# Fitting a Minibinder to a DUF192 Protein

The surface covered by this binder, on a DUF192 domain-containing protein from Alteromonadaceae, consists mostly of loops, with smaller contributions from helix and strand. It mixes aromatic and aliphatic side chains with charged groups and exposed backbone. The binder is a helical miniprotein of 92 residues.

Target sequence: MLRLLSLVFLVWVTTACTSVQADVVFGKARVKIGTLPDIFRVEFAHNDQQRAQGLMYRDELCPNCGMLFDFAESRIVAMWMKNTRVALDVAYFSEAGIISDIKTMAPYSLQPHPSSTEVRYALEMPAGWFAKNAVTVGQNIKIISAQKVKFR

Starting binder sequence: DEDEEEAEEAIERVREAAKDPNSEGVETILEILIRNAKSKRVLREAAIIMLEAIEKHPDPDELMELIHDELEEFQKENGEDAESLIAFFFHQ

The two are predicted to dock like this:
């Protein structure tokens, strides 16, 4: 009886862990933001699965952590905060790197947060990050490097 | 040309369904989008129409819940085709 309960518990725990949506693996990117002297290391969403999950389910985000999104082509895009526990700001920018929008996104908001124009990229950072660092619309984000993860 | 006329007709049907969005209207939009999934023009214009409809809606949270419920049913009925379509419009 005790052995059977242990086996059932172990199978249940391992099955539950393998079903968590945290299976998505993100690339890595290095970006230069505005006039800041630093180069920031962020996660990189470059395929459909990565972009759909983004920063969902994160309990916290380090002060200078974030995620770069590459939409592969310039278009009107929208972020939403479904299943997203941390408050975020988003900067939308063109292929040339020009920031067109900076928007605040409340945790769990189902509202779309659209770009005002066609953009190729979005950069999500902790809420207030752009304002704190004096990063504004019209400034530039330069992608220094972007390392994709092979993903089926 | 025939392809342009089909795209314009599809976009106009999306625009009409988006004027007063309800479960039937959202379902109609999703059907139009899946039939026209290869047309970038239809998908891009539909995204703009839907975003404008959500922005103008008196209770956008209620509309997004309705859209989410219709998307879940749509995924059950259409499988991978629905997943690709949803991934085009919705990003975190």
């Amino acid at each position: 009886m005790l052995r059977l309960l242990s086996l059932v518990f172990l199978v249940w725990v391992t099955t539950a862990c393998t079903s968590v949506q945290a299976d998505v693996v993100f690339g890595k990117a290095r970006v230069k933001i505005g006039t800041l002297p630093d180069i920031f290391r962020v996660e990189f969403a470059h395929n459909d699965q990565q972009r759909a999950q983004g920063l969902m389910y994160r309990d916290e985000l380090c002060p200078n952590c974030g995620m770069l999104f590459d939409f592969a082509e310039s278009r009107i895009v929208a972020m939403w905060m479904k299943n997203t526990r941390v408050a975020l700001d988003v900067a939308y920018f063109s292929e040339a790197g020009i920031i067109s929008d900076i928007k605040t996104m409340a945790p769990y908001s189902l509202q779309p947060h659209p770009s005002s124009t066609e953009v190729r990229y979005a950069l999500e950072m902790p809420a207030g990050w752009f304002a704190k660092n004096a990063v504004t619309v019209g400034q530039n984000i330069k992608i220094i490097s972007a390392q994709k993860v092979k993903f089926r | 040309d025939e392809d342009e006329e089909e795209a314009e007709e599809a976009i106009e049907r999306v625009r009409e369904a988006a004027k007063d969005p309800n479960s039937e209207g959202v379902e109609t939009i999703l059907e139009i989008l899946i039939r026209n999934a290869k047309s970038k023009r239809v998908l891009r214009e539909a995204a703009i129409i839907m975003l404008e409809a959500i922005e103008k809606h008196p209770d956008p949270d209620e509309l997004m819940e309705l859209i989410h419920d219709e998307l879940e049913e749509f995924q059950k009925e259409n499988g991978e085709d629905a997943e690709s379509l949803i991934a085009f419009f919705f990003h975190q």

Nothing here is measured experimentally; structures and binding effects alike are computational predictions.

At the start, the binder's third and fourth helices lie against the target around Pro112, its fifth helix meets target Asp48 and Arg75, and its C-terminal tail runs alongside target Trp80. Each mutant is made from, and compared with, the best design so far, called the reference.

## 1. Swaps at positions 40, 60, 89 and 92

The mutant changes lysine 40 to threonine, proline 60 to leucine, phenylalanine 89 to methionine and glutamine 92 to glycine. Its predicted affinity comes out far behind the reference.

In the reference, binder Lys40 forms a salt bridge with target Glu73, and binder Gln92 hydrogen-bonds to target Thr84. Threonine lacks the charge and glycine the side chain to do the same. However, the mutant cannot be placed reliably on the target, and no single swap can be blamed. All are discarded.

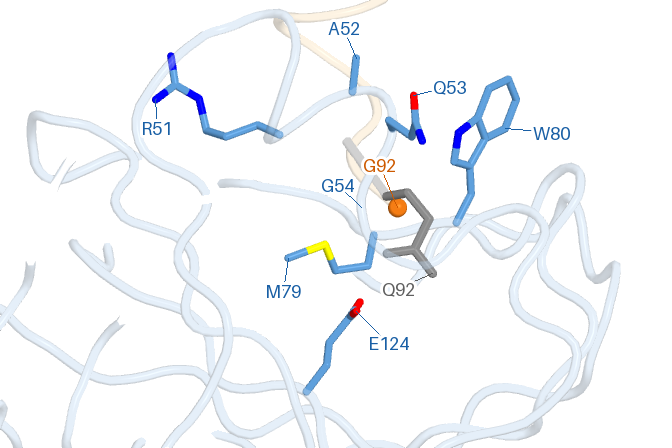
Glutamine 92 to glycine, with the old side chain gray, the new residue orange and target residues, including Arg51, Gln53 and Trp80, blue. The close-ups each come from a single predicted structure, whose polar contacts are dashed; the text follows the consensus of the predictions, so the two can differ.

## 2. Glutamine 92 to asparagine

Changing glutamine 92 to asparagine gives essentially no change in computed affinity.

This terminal residue keeps its amide but loses a methylene group. It gives up packing against target Leu55, retains the hydrogen bond to Thr84, and adds bonds to target Trp80 and the Lys82 backbone. Gains and losses appear to balance, and the reference stands.

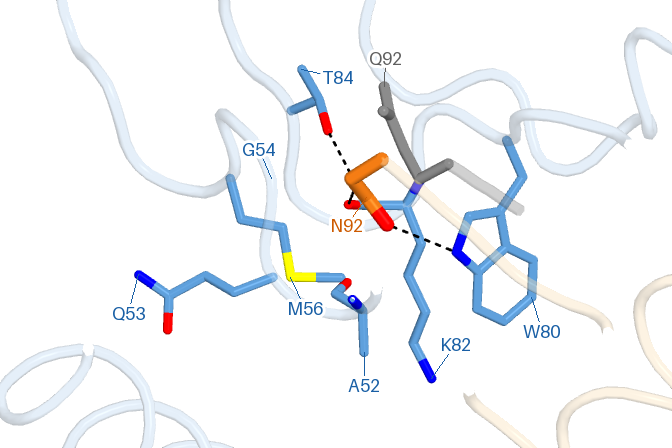
Glutamine 92 to asparagine, with target Met56, Trp80, Lys82 and Thr84.

## 3. Phenylalanine 88 to tyrosine

For this binder, swapping phenylalanine 88 to tyrosine is predicted to help binding.

Either ring, projecting from the fifth helix, rests against target Arg75, which also hydrogen-bonds to the binder backbone here. Elsewhere, binder Lys40 gains packing against target Glu73. A hydroxyl may suit these charged surroundings, although it makes no steady new bond. The mutant becomes the reference.

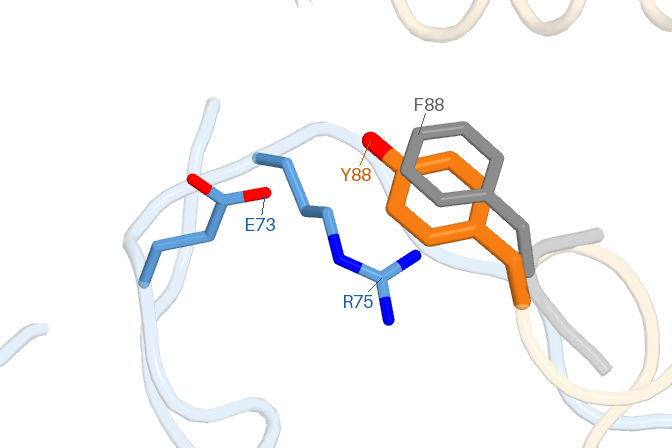
Phenylalanine 88 to tyrosine, with target Glu73 and Arg75.

## 4. Glutamine 92 to asparagine, with binder Tyr88

On the new reference, glutamine 92 to asparagine can be called neutral for predicted binding.

The shorter amide exchanges hydrogen bonds to target Thr84 and the Leu55 backbone for bonds to target Trp80 and the Lys82 backbone. Binder His68 also loses a hydrogen bond to target Lys82. The amide again seems to find adequate alternative partners, and the reference keeps glutamine.

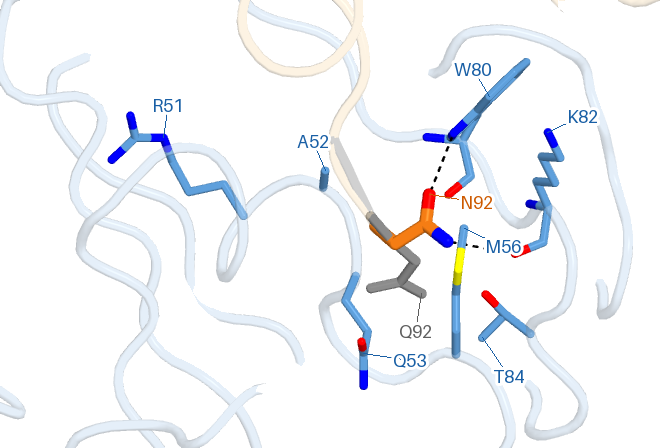
Glutamine 92 to asparagine, with target Arg51, Trp80, Lys82 and Thr84.

## 5. Histidine 91 to isoleucine

Once histidine 91 is changed to isoleucine, the binder is predicted to hold the target far more tightly.

In the tail, histidine packs against target Phe71 and Met79 while its backbone pairs with that of target Trp80. Isoleucine preserves all this and also reaches target Arg51 and Phe69. A branched hydrocarbon probably fills this largely nonpolar site better than a polar ring does. The swap is carried forward.

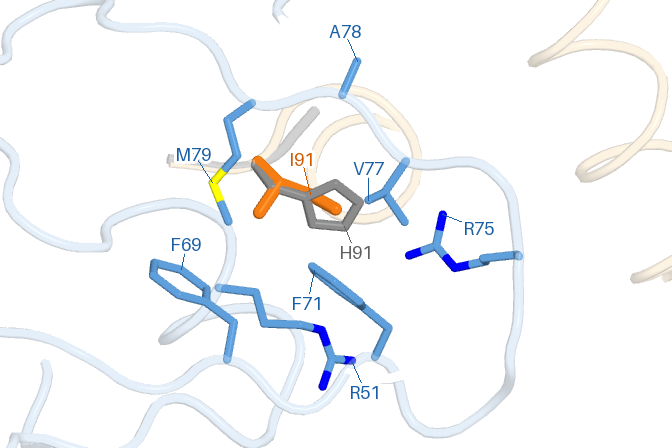
Histidine 91 to isoleucine, with target Arg51, Phe69, Phe71 and Met79.

## 6. Tyrosine 88 to histidine

With tyrosine 88 changed to histidine, modelled affinity falls far behind the reference.

Histidine retains both the packing and the backbone hydrogen bond to target Arg75, so the contacts do not explain the drop. Perhaps the larger rings of tyrosine and phenylalanine make better partners for arginine's positive charge. Tyrosine stays.

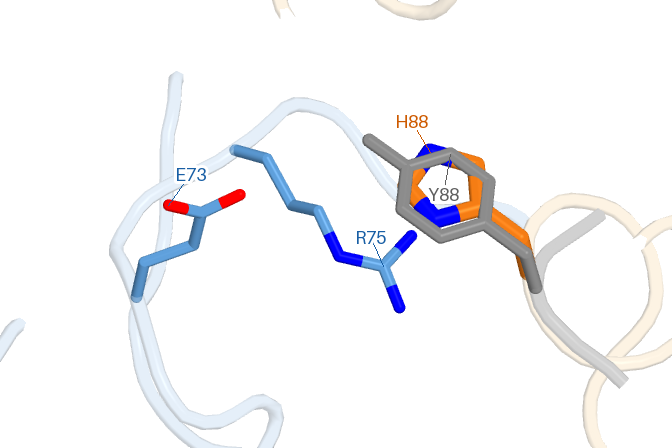
Tyrosine 88 to histidine, with target Glu73 and Arg75.

## 7. Glutamine 92 to asparagine, with binder Ile91

Glutamine 92 to asparagine, assessed beside the new isoleucine, brings a loss in predicted affinity.

Asparagine gains a hydrogen bond to the target's Lys82 backbone but loses the bond to its Leu55 backbone, along with packing against target Gln53 and Gly54. A similar exchange is tolerated in mutant 4, so the cost apparently depends on the surrounding binder sequence. The swap is dropped.

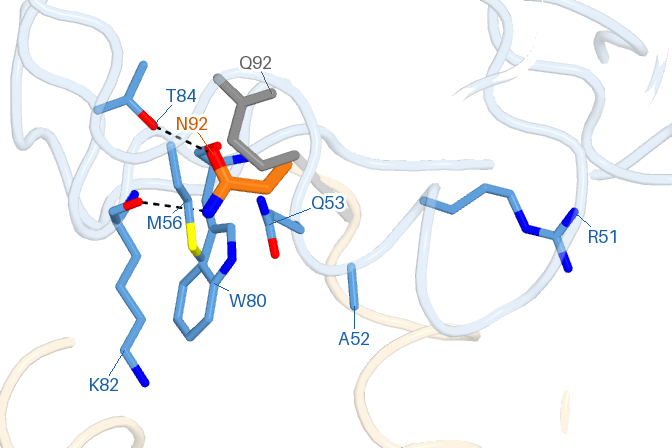
Glutamine 92 to asparagine, with target Gln53, Met56, Lys82 and Thr84.

## 8. Leucine 71 to methionine

In this binder, leucine 71 to methionine is computed to be binding-neutral.

Leucine, in the fourth helix, has no lasting contact with the target, and methionine only grazes target Trp80. Binder Tyr88 gains a hydrogen bond to target Glu73 without evident benefit. Position 71 seems peripheral, and the reference is unchanged.

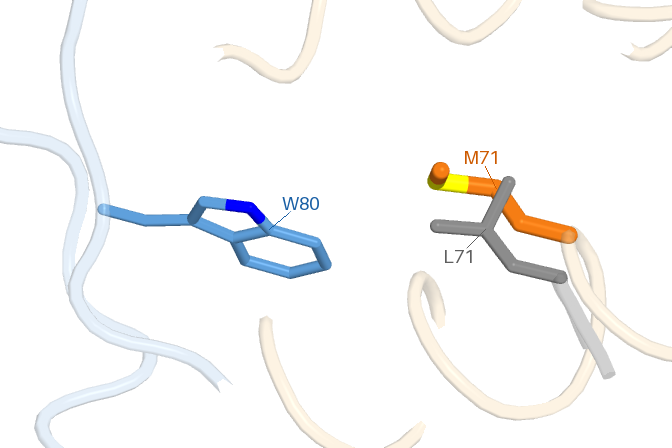
Leucine 71 to methionine, with target Trp80.

## 9. Swaps at positions 51, 68, 91 and 92

This mutant combines leucine 51 to methionine, histidine 68 to glutamate, isoleucine 91 to methionine and glutamine 92 to arginine. In predicted binding it loses by a wide margin.

All the replaced residues touch the target, from binder Leu51 on target Pro112 and Pro114 to the tail beside target Trp80. Longer side chains might crowd the tail, but no dependable model of the complex emerges to support that idea. None of the swaps is kept.

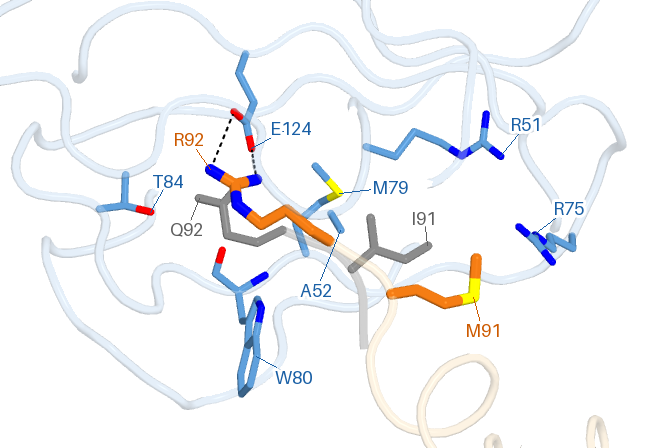
Glutamine 92 to arginine and isoleucine 91 to methionine, with target Arg51, Met79, Trp80 and Thr84.

## 10. Swaps at positions 51, 71, 83 and 87

Here the swaps are leucine 51 to phenylalanine, leucine 71 to lysine, glutamate 83 to tryptophan and alanine 87 to tyrosine. With these in place, the binder is expected to bind far more loosely.

Bulky rings may not fit where binder Leu51 meets the target's prolines or where binder Ala87 meets target Asp48. The bound arrangement is uncertain, however, and the effects cannot be separated. The reference stands.

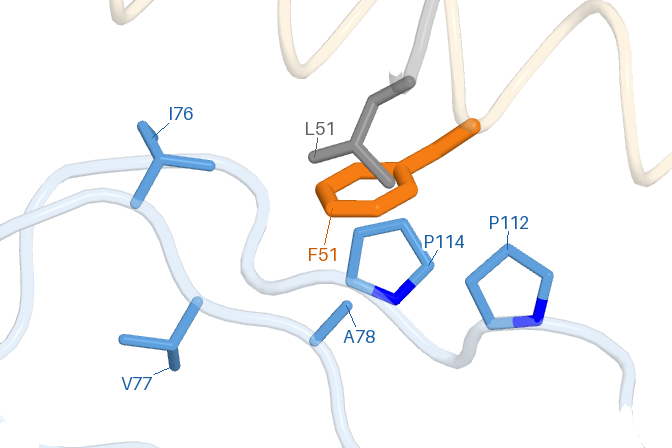
Leucine 51 to phenylalanine, with target Ile76, Ala78, Pro112 and Pro114.

## 11. Isoleucine 54 to valine

The predicted affinity of the isoleucine 54 to valine mutant comes out about even with the reference.

Both side chains reach target Pro112 from the third helix, suggesting that the smaller one suffices. Binder Tyr88 gains a hydrogen bond to target Glu73, while binder Gln92 loses its bond to the target's Leu55 backbone. Isoleucine is retained.

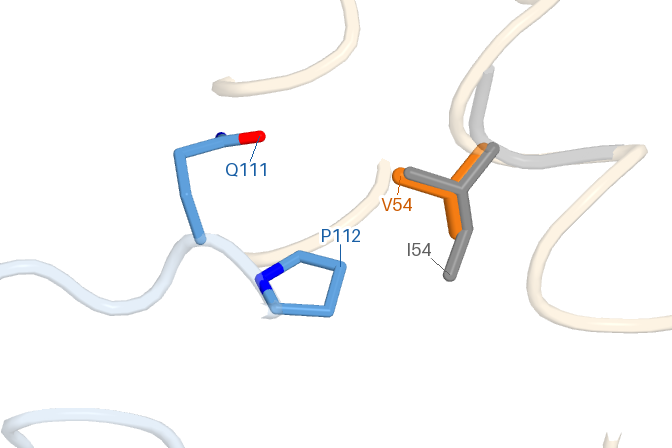
Isoleucine 54 to valine, with target Gln111 and Pro112.

## 12. Glutamine 92 to valine

Glutamine 92 to valine produces a large loss in computed affinity.

Valine keeps the backbone pairing with target Arg51 and the packing against target Met56. It cannot supply the amide's hydrogen bonds, and it no longer touches target Gln53, Gly54 or Thr84. Unlike asparagine, it offers no polar substitute, which probably explains the steeper fall. Glutamine stays.

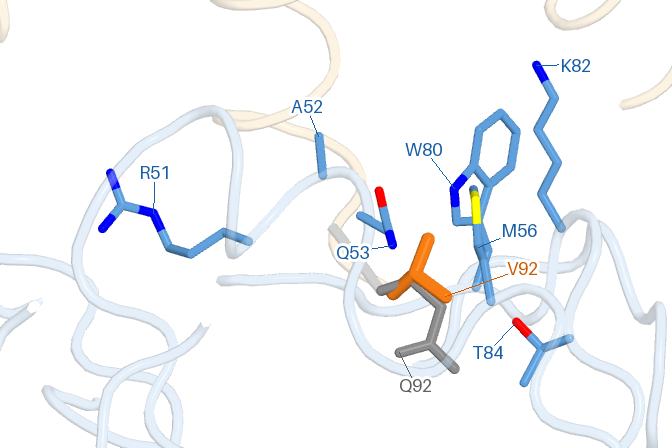
Glutamine 92 to valine, with target Arg51, Gln53, Met56 and Thr84.

## 13. Glutamine 92 to tyrosine

For this binder, glutamine 92 to tyrosine is predicted to hinder binding severely.

The mutant has no trustworthy bound position, so its contacts cannot be read. A rigid ring may be too large for the space that glutamine occupies by target Met56 and Thr84. The swap is discarded.

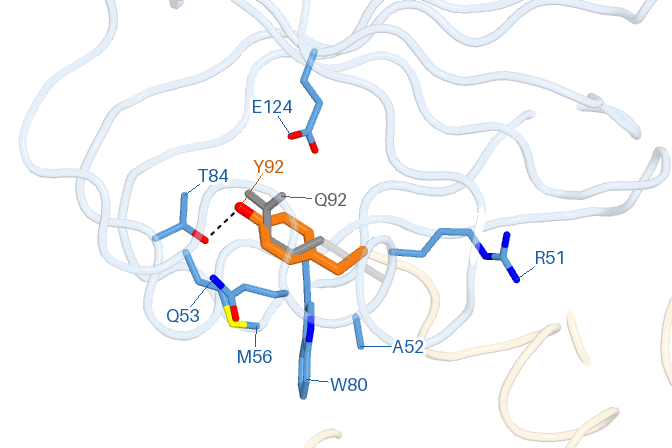
Glutamine 92 to tyrosine, with target Arg51, Met56, Trp80 and Thr84.

## 14. Isoleucine 91 to alanine

Isoleucine 91 to alanine counts as a heavy loser for predicted binding.

Alanine maintains the backbone pairing with target Trp80 and adds a backbone hydrogen bond to target Ala78, but it no longer reaches target Phe71. The added bond apparently cannot replace the missing nonpolar bulk, and isoleucine remains.

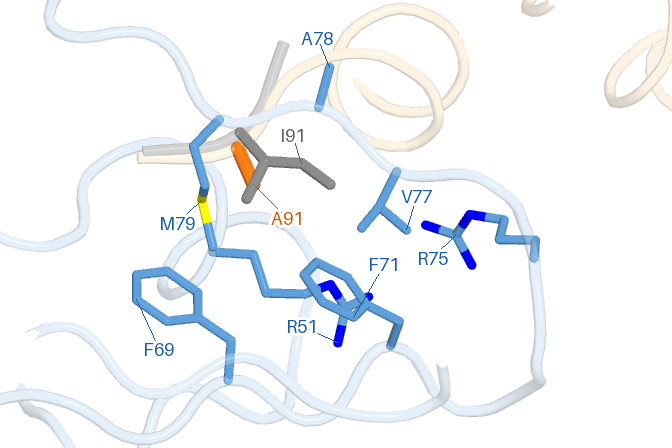
Isoleucine 91 to alanine, with target Phe69, Phe71, Ala78 and Met79.

## 15. Swaps at positions 52, 61, 68 and 92

The mutant changes glutamate 52 to lysine, aspartate 61 to glutamate, histidine 68 to tyrosine and glutamine 92 to asparagine. With these in place, the binder is expected to bind more tightly.

In the fourth helix, binder Asp61 hydrogen-bonds to target Gln111, whereas the longer glutamate bonds to the target's Leu110 backbone and packs against both residues. Binder Glu65 now touches target Leu110 too. Binder Tyr68 keeps histidine's contact with target Lys82 and extends to target Trp80.

Binder Asn92 bonds to the target backbone at Trp80 and Lys82 instead of Leu55, while position 52 makes no persistent contact before or after. Broader packing by the fourth helix is a plausible cause, but no swap can be credited alone. All four enter the reference.

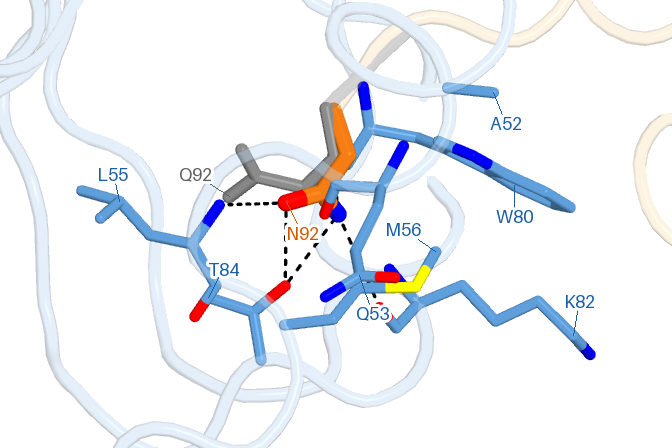
Glutamine 92 to asparagine, with target Leu55, Trp80, Lys82 and Thr84.

## 16. Alanine 47 to tyrosine

With alanine 47 changed to tyrosine, modelled affinity comes out roughly level with the reference.

Alanine, in the third helix, makes no stable contact. Tyrosine reaches target Ile76 and Val77 and hydrogen-bonds to the target's Ala78 backbone. Binder Asn92 gains packing against target Trp80, but binder Ile91 loses touch with target Val77, which may offset the additions. The swap is not kept.

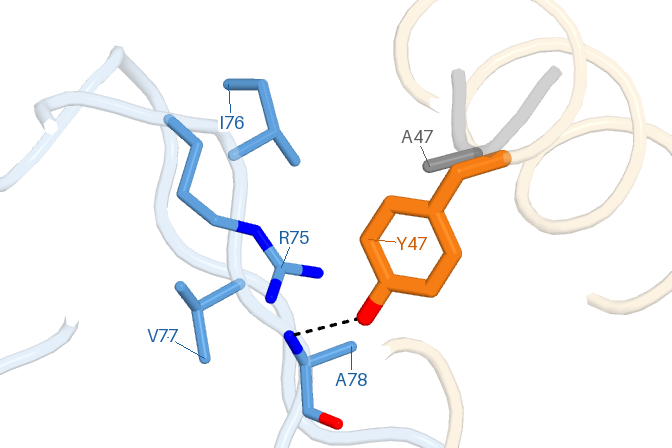
Alanine 47 to tyrosine, with target Ile76, Val77 and Ala78.

## What the target asks of a binder

The best design is mutant 15, which carries Lys52, Glu61, Tyr68, Tyr88, Ile91 and Asn92. It is predicted to bind far better than the starting design, and its interface is modelled with confidence.

Final binder sequence: DEDEEEAEEAIERVREAAKDPNSEGVETILEILIRNAKSKRVLREAAIIMLKAIEKHPDPEELMELIYDELEEFQKENGEDAESLIAYFFIN

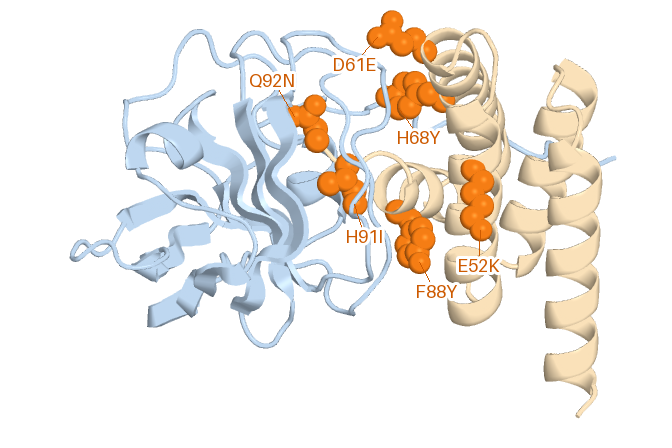
The final complex, with the target pale blue, the binder pale orange and side chains that differ from the start as orange spheres.

The predictions favor a tail that pairs its backbone with target Arg51 and Trp80. Binder position 91 does best with a substantial nonpolar side chain, isoleucine among those tried, against target Phe69, Phe71 and Met79. Position 92 suits an amide, with the choice of glutamine or asparagine depending on the rest of the binder. Position 88 prefers tyrosine against target Arg75.

Along the helices, the favored design keeps aliphatic side chains at binder positions 51, 54 and 64 around target Pro112. It also sets Glu61 against target Leu110 and Tyr68 against target Trp80, although these are supported only as part of a group. The predictions argue against histidine at binder position 88, alanine or histidine at 91, and valine or tyrosine at 92, and they do not always reward added contacts.